A valine on one helix of the target, a bacterial DNA methyltransferase, lay at the centre of this site, with acidic residues nearby and a loop alongside. The binder was a nanobody, numbered here sequentially along its chain. Every structure and outcome below was predicted, and none was measured.

Target sequence: MDQEKTIGFSELVRSAVKRIPRGRVATYGQIAKLAGNPRAARGVVWILHSSSGKHGLPWHRVINSRGVIALKPGTGLEEQVMRLVDEGVRVEPGGRVDLKKYQWAD

Starting nanobody: DVQLQESGGGLVQAGGSLRLSCAASGSISSLLMMGWWRQAPGKEREFVARILNGKSTKLADSVKGRFTISIDSAENTLALQMNRLKPEDTAVYYCFALRGTVYWGQGTQVTVSS

Backbone model:
């Protein structure tokens, strides 16, 4: 078995997320596609939730395909908004970000 | 639900000063973050300054050294002191706040004539 040479989906997700520029956002589906499985956006959500702190990931730069922060108030929404605002990303009521303006052109 | 009302805008000569205020419904100390964005004619709304937990401030590079953001707890207002104003500071200035979600004011016009 060649398992020590295989790069897993989780590592590919983390690598893609690290490349999102400051002041830009990516969707979960965009990250899933870059990580080699465009149908695995829910997997990206799980990976970011479980490993962002350990790996120092810019998880705040990832939002859903409608341009909306998926986190609820009191569960990380406020921190995500603060980090995005500090990077010059405008956030609208309901946690909405204009993807036409801010989405990363990977 | 937070309601925000800006005031203090107006016409001022280049090099002059203005002080903007933003009144908030409810206690301003309960807001995690407040700040200011601006929108010049034909441009996108851009970040100007924010204050976090009433203490920690950040300003856009274009206004550092000229603008100061502060909280007046007694008046329950956010303030933006704008000094050495330039024509490129001409914009509608919007107050924003964060508590559970984002709230925006309706804006106040600042016009800097040369």
């Amino acid at each position: 078995m060649d398992q020590e040479k295989t790069i897993g989906f989780s590592e590919l997700v983390r690598s893609a997320v690290k490349r999102i520029p400051r002041g830009r956002v990516a969707t979960y589906g965009q990250i899933a596609k870059l990580a080699g499985n465009p149908r695995a956006a829910r997997g990206v959500v799980w990976i970011l939730h479980s490993s962002s702190g350990k790996h120092g990931l810019p998880w705040h730069r990832v939002i859903n395909s409608r341009g909306v922060i998926a986190l609820k108030p009191g569960t990380g929404l406020e921190e995500q908004v603060m980090r995005l605002v500090d990077e010059g990303v405008r956030v609208e009521p309901g946690g909405r970000v204009d993807l036409k303006k801010y989405q990363w052109a990977d | 639900d937070v309601q925000l009302q800006e005031s203090g805008g107006g016409l001022v000569q280049a090099g002059g000063s203005l002080r903007l205020s933003c009144a908030a419904s409810g206690s301003i100390s309960s807001l995690l973050m407040m700040g200011w964005w601006r929108q010049a004619p034909g441009k996108e709304r851009e970040f100007v300054a924010r204050i976090l937990n009433g203490k920690s401030t950040k300003l856009a590079d274009s206004v550092k050294g000229r603008f100061t953001i502060s909280i007046d707890s007694a008046e329950n207002t956010l303030a933006l002191q704008m000094n050495r104003l330039k024509p490129e500071d001409t914009a509608v200035y919007y107050c924003f706040a964060l508590r559970g979600t984002v709230y925006w004011g309706q804006g106040t016009q600042v016009t800097v004539s040369s």

That valine, Val85, was covered by the nanobody's Met33, Phe47 and Phe96. On the same target helix, Glu78 and Val81 met the binder's Leu98, Met82 met its Leu32 and Leu52, and Asp86 formed a salt bridge with its Arg50. The target loop from Gly88 to Gly94 lay against CDR3 and the framework residues Trp37, Arg45 and Trp104. Each new design was made from, and compared with, the best so far, called the working design.

## Design 1: T101N

With T101N in CDR3, the modelled interface improved. Like the threonine before it, Asn101 hydrogen-bonded to the backbone of the target's Gly94, and the neighbouring Val102 gained contact with the target's Glu92. The amide may have let CDR3 settle closer to the target loop. This became the working design.

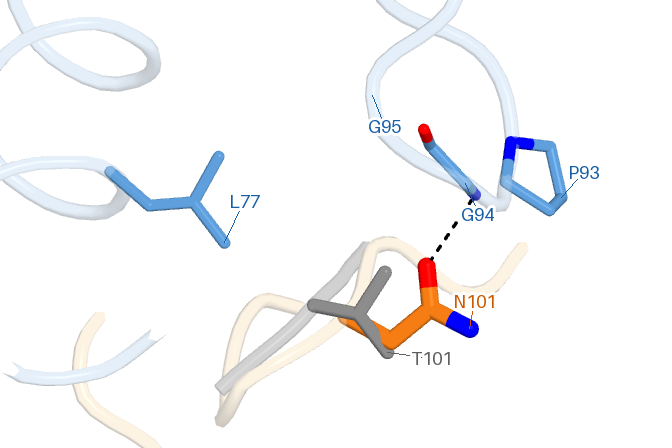
T101N beside the target's Pro93, Gly94 and Gly95, with the old side chain gray, the new one orange and target residues blue. Each close-up shows one of several predicted models, with close polar atoms joined by dashes; only those that persist from model to model count as bonds in the text.

## Design 2: L32S+V102A

L32S+V102A came out far behind in the prediction. Leu32 in CDR1 had rested on the target's Glu78 and Met82, and Val102 in CDR3 on its Val81, Val91 and Glu92. With both shortened, the nanobody could not be placed reliably. Lost nonpolar contact is a plausible cause, but this design could not separate the mutations.

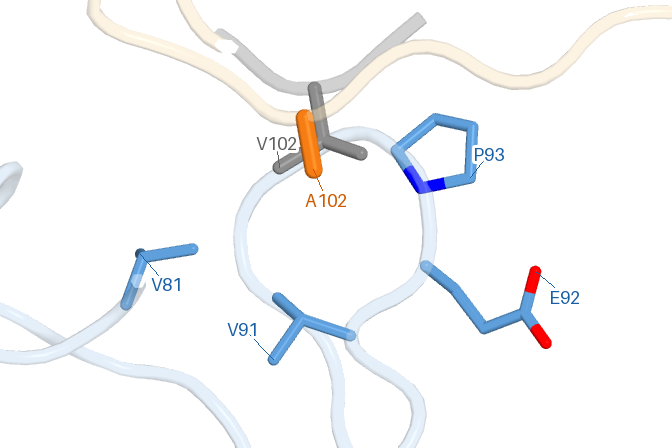
V102A with the target's Val81, Val91, Glu92 and Pro93.

## Design 3: V102R

V102R scored far below the working design, and no dependable binding mode emerged. The nearby target Glu92 might seem to invite a positive charge, but the valine had also touched the target's Val81 and Val91. A long, charged side chain probably suited that nonpolar space poorly.

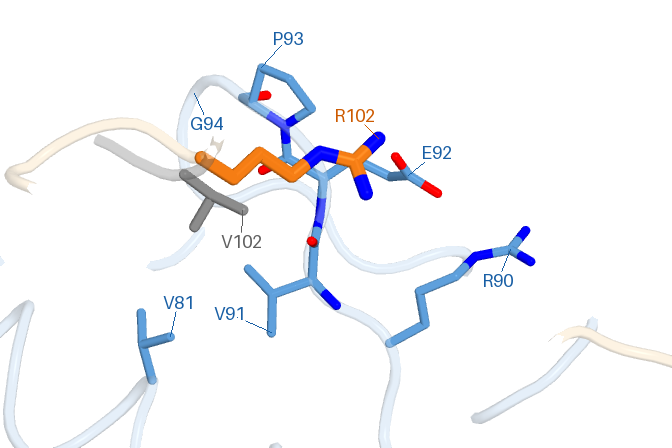
V102R laid onto the earlier pose, near the target's Val81, Val91 and Glu92.

## Design 4: K58R

K58R in CDR2 left the prediction essentially level. Both side chains lay against the target's Asp86 and near the like charge of its Arg22. Arginine added a hydrogen bond to the Asp86 backbone, yet this brought no clear benefit, and Lys58 stayed.

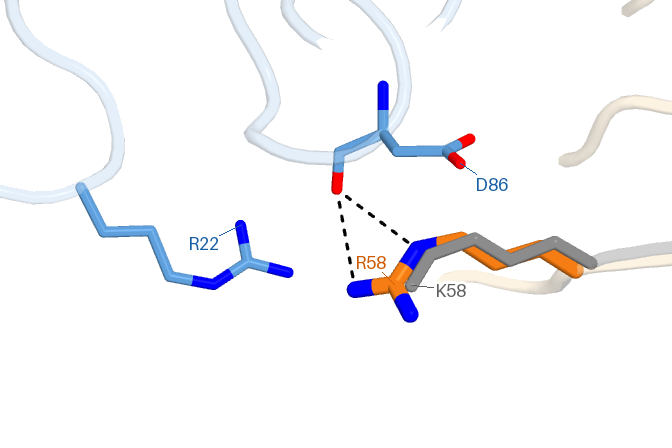
K58R with the target's Arg22 and Asp86.

## Design 5: G54L+N101A

The modelled interface deteriorated sharply with G54L+N101A. Position 54 in CDR2 had no stable contact as either residue. Ala101 could not make the side-chain hydrogen bond to the target's Gly94, and the binder's Leu32 and Val102 lost touch with the target's Met82 and Glu92, respectively. The missing bond is a likely contributor, though replacing a flexible glycine could also have strained CDR2.

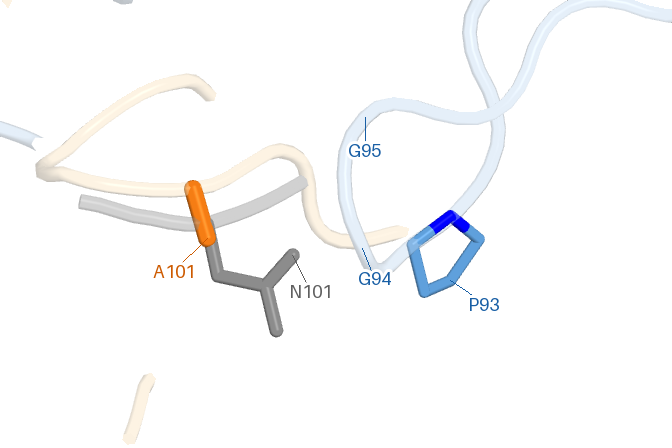
N101A with the target's Pro93, Gly94 and Gly95.

## Design 6: R50I+G100D

R50I+G100D fell well behind in the prediction, leaving the nanobody's position uncertain. Isoleucine could not replace the salt bridge from Arg50 in CDR2 to the target's Asp86. Gly100 in CDR3 had only grazed the target's Pro73, Leu77 and Glu78, and aspartate there would bring a negative charge near that glutamate. Either change might have been costly.

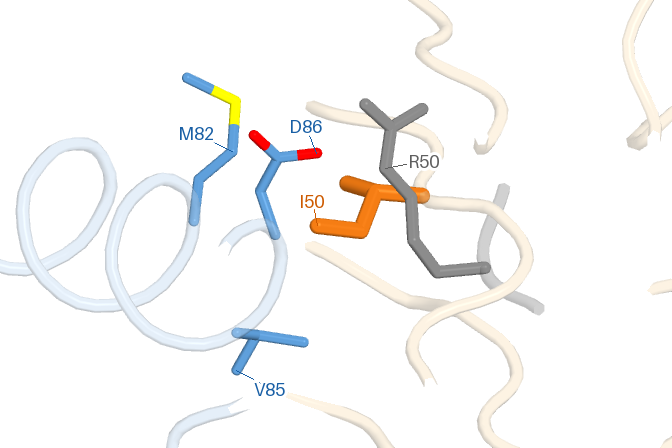
R50I with the target's Met82, Val85 and Asp86.

## Design 7: L31F

L31F in CDR1 scored above the working design and was carried forward. Neither leucine nor phenylalanine made lasting contact with the target, so the contacts do not explain the gain. An effect on the shape of CDR1 is one possibility.

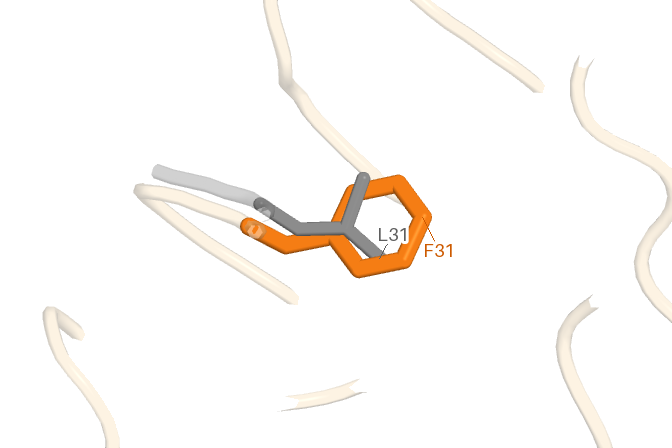
L31F, with no target residue close enough to be drawn.

## Design 8: L32A+L52N

With L32A+L52N, the modelled interface improved greatly. Ala32 only brushed the target's Glu78 and Met82, where leucine had pressed against them, while Asn52 in CDR2 kept the contact with Met82. Less bulk and less hydrophobic surface beside an acidic helix may have eased the fit, but neither mutation was tested alone. Both joined the working design.

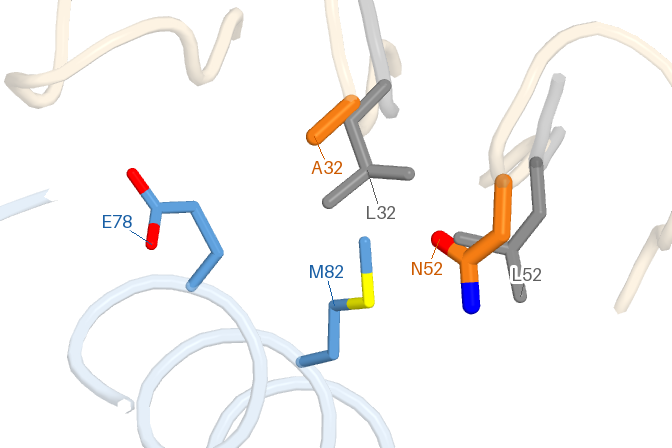
L32A and L52N with the target's Glu78 and Met82.

## Design 9: A32V+L98A

A32V+L98A came out a long way behind in the prediction. Val32 regained contact with the target's Glu78, and the backbone of the binder's Gly100 formed a hydrogen bond to the same residue. However, Leu98 in CDR3 had covered the target's Glu78 and Val81, and alanine scarcely reached Val81. The new contacts did not rescue the design, which may have suffered from a gap at 98, renewed bulk at 32, or both.

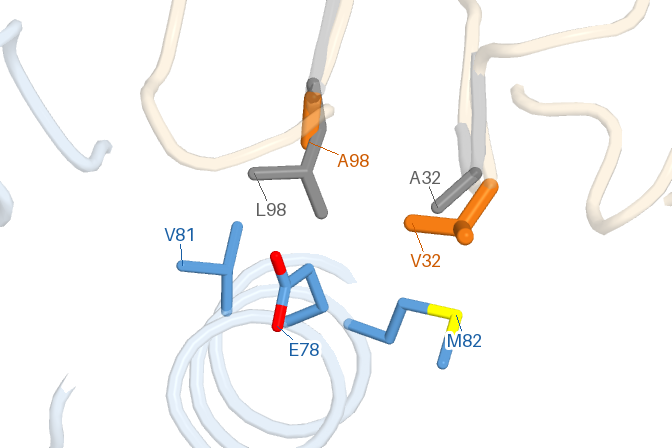
L98A and A32V with the target's Glu78, Val81 and Met82.

## Design 10: F96G

F96G scored far below the working design, with no trustworthy placement on the target. Phe96, at the base of CDR3, had laid its ring against the target's Val85. Glycine presumably left a hollow over this central hydrophobic residue and may also have loosened the binder's backbone.

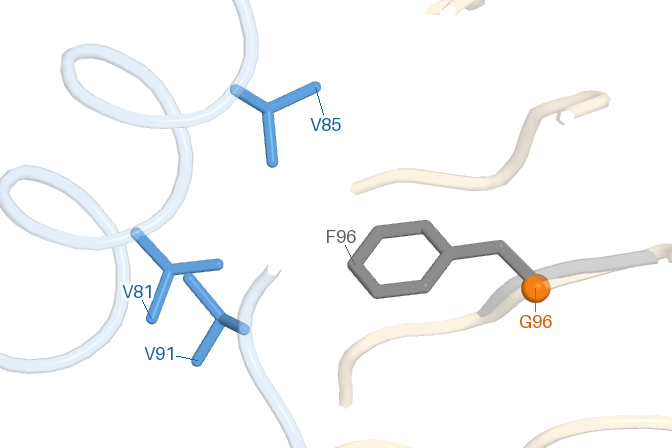
F96G laid onto the earlier pose, with the target's Val81, Val85 and Val91.

## Design 11: R50P

Under R50P, the modelled interface deteriorated severely. The salt bridge to the target's Asp86 vanished, and the nanobody took up a different pose, with Pro50 against the target's Glu78. This suggests that Arg50 helped set the orientation, although proline could also have distorted the strand leading into CDR2.

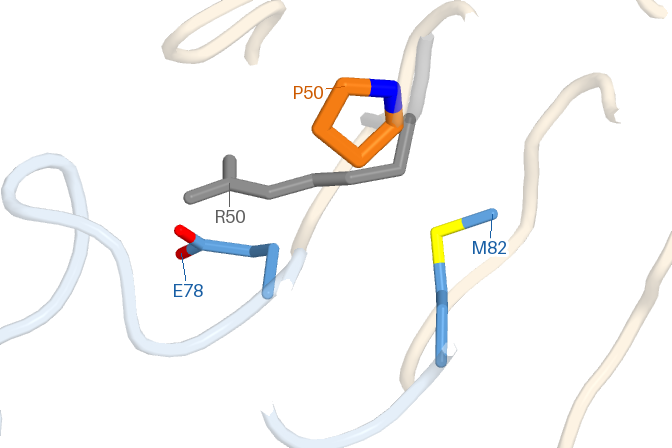
R50P with the old binder laid onto the new pose, near the target's Glu78 and Met82.

## Design 12: V102A

On its own, V102A came out far behind in the prediction. Valine had fitted against the target's Val81, Val91 and Glu92, whereas alanine only skimmed Val91, Glu92 and Pro93. The missing methyl groups apparently mattered, and their loss could have accounted for the result of design 2 without any effect from Ser32.

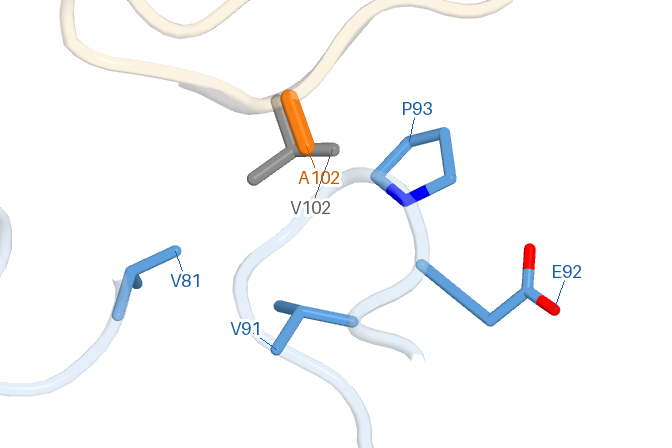
V102A with the target's Val81, Val91, Glu92 and Pro93.

## Design 13: M34I+T57I

M34I+T57I scored about level with the working design. Neither position 34 in CDR1 nor position 57 in CDR2 engaged the target consistently, before or after. The binder's Ala32 made firmer contact with the target's Glu78, to no evident advantage, and the mutations were not kept.

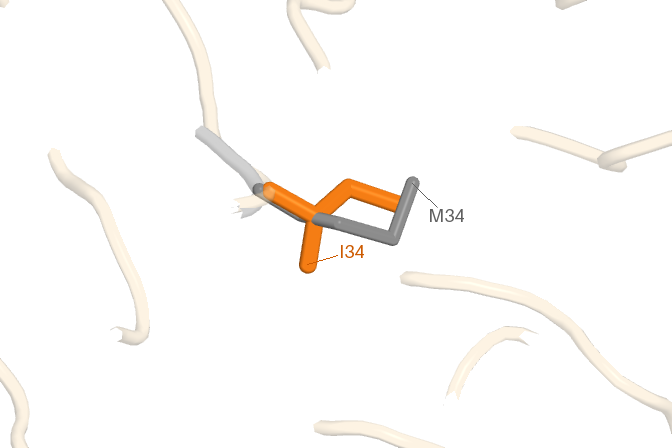
M34I, with no target residue near enough to be drawn.

## Design 14: L98S+G100L

The modelled interface deteriorated markedly with L98S+G100L. Small, polar Ser98 gave up the target's Glu78 and hardly reached its Val81. Leu100, despite its size, touched the target's Pro73, Leu77 and Glu78 as faintly as glycine had. As in design 9, uncovering Val81 is a reasonable suspect, though the lost glycine may have contributed.

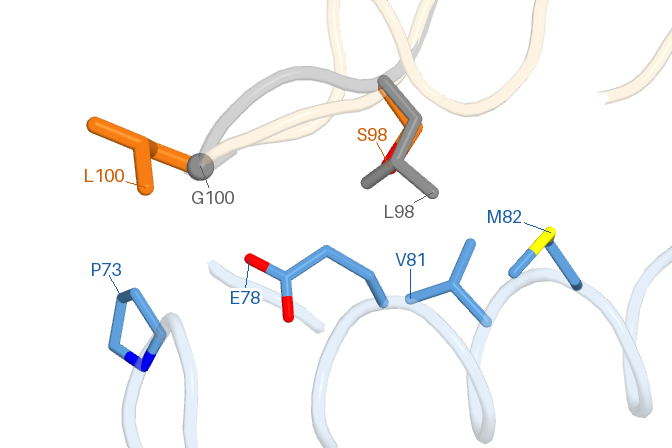
L98S and G100L with the target's Pro73, Glu78, Val81 and Met82.

## Design 15: V102K

V102K scored well below the working design. As with arginine, the contacts with the target's Val81, Val91 and Glu92 gave way to an unresolved binding mode. Together with the alanine result, this suggests that the position needs a nonpolar side chain large enough to fill the space.

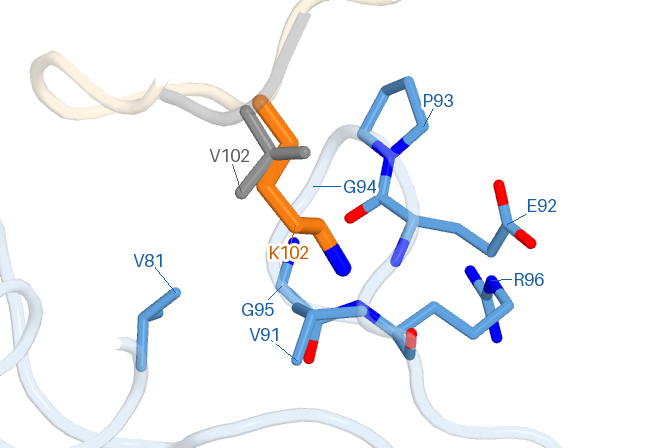
V102K laid onto the earlier pose, near the target's Val81, Val91 and Glu92.

## Design 16: R50N+N52I

R50N+N52I ended far behind in the prediction. Asn50 lost the salt bridge to the target's Asp86 and just grazed its Val85, while Ile52 stayed on its Met82. The binder's Lys58 took up a salt bridge with Asp86, but its Trp104 lost contact with the target's Arg90. A bridge from another position may not have held the same geometry, and the return of a hydrophobic residue at 52 may also have hurt.

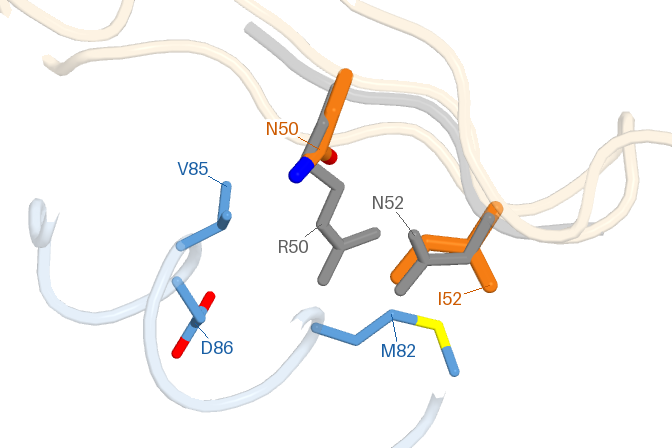
R50N and N52I with the target's Met82, Val85 and Asp86.

## Design 17: R50K+L98D

R50K+L98D scored far below the working design and yielded no convincing pose. Lysine kept the positive charge that had paired with the target's Asp86, though with a shorter reach. Asp98 put a negative charge where leucine had met the target's Glu78 and Val81, inviting both repulsion and poor packing. The result therefore does not show whether lysine alone could serve at 50.

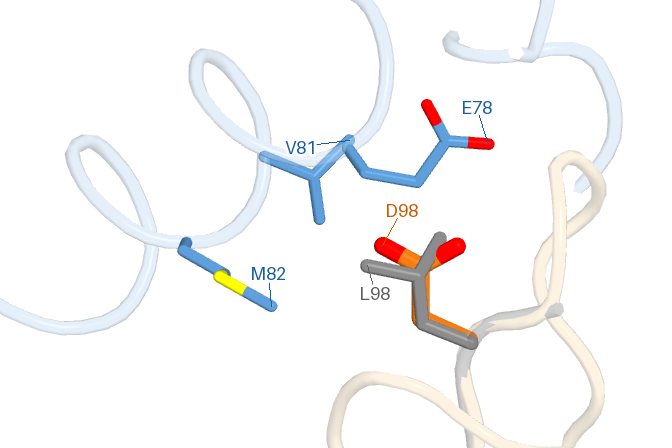
L98D laid onto the earlier pose, with the target's Glu78, Val81 and Met82.

## What the target wants from a binder

The best design overall was design 8, carrying L31F+L32A+L52N+T101N. It came out far ahead of the starting nanobody, with a confidently predicted interface.

Final nanobody: DVQLQESGGGLVQAGGSLRLSCAASGSISSFAMMGWWRQAPGKEREFVARINNGKSTKLADSVKGRFTISIDSAENTLALQMNRLKPEDTAVYYCFALRGNVYWGQGTQVTVSS

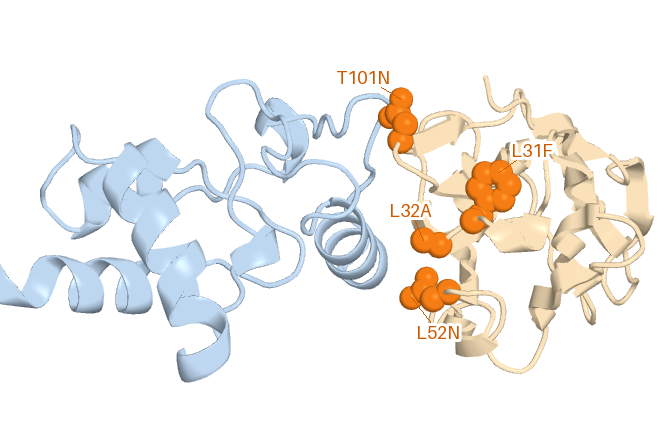
The final complex, with the target pale blue, the binder pale orange and the side chains that differ from the start as orange spheres.

The predictions favor well-fitted nonpolar side chains over the target's valines: Phe96 on Val85, Leu98 on Val81, and Val102 against Val81 and Val91. The evidence is direct at 96 and 102, while 98 was changed only alongside other positions. The binder's Met33, Trp37, Phe47 and Trp104 completed this surface, and its Glu44 paired with the target's Lys101, but none of these was varied.

Around that core, the predictions favor Arg50 facing the target's Asp86, and a polar residue at 101, asparagine over threonine, to reach the backbone of its Gly94. Near the target's Glu78 and Met82, they prefer small Ala32 and polar Asn52, as a pair, to leucines. Phe31 helped without a stable contact, and position 58 accepted lysine or arginine.

The changes to avoid, as modelled, are stripping the ring from 96, putting alanine or a long positive side chain at 102, making 98 small or acidic, and giving up the salt bridge from 50.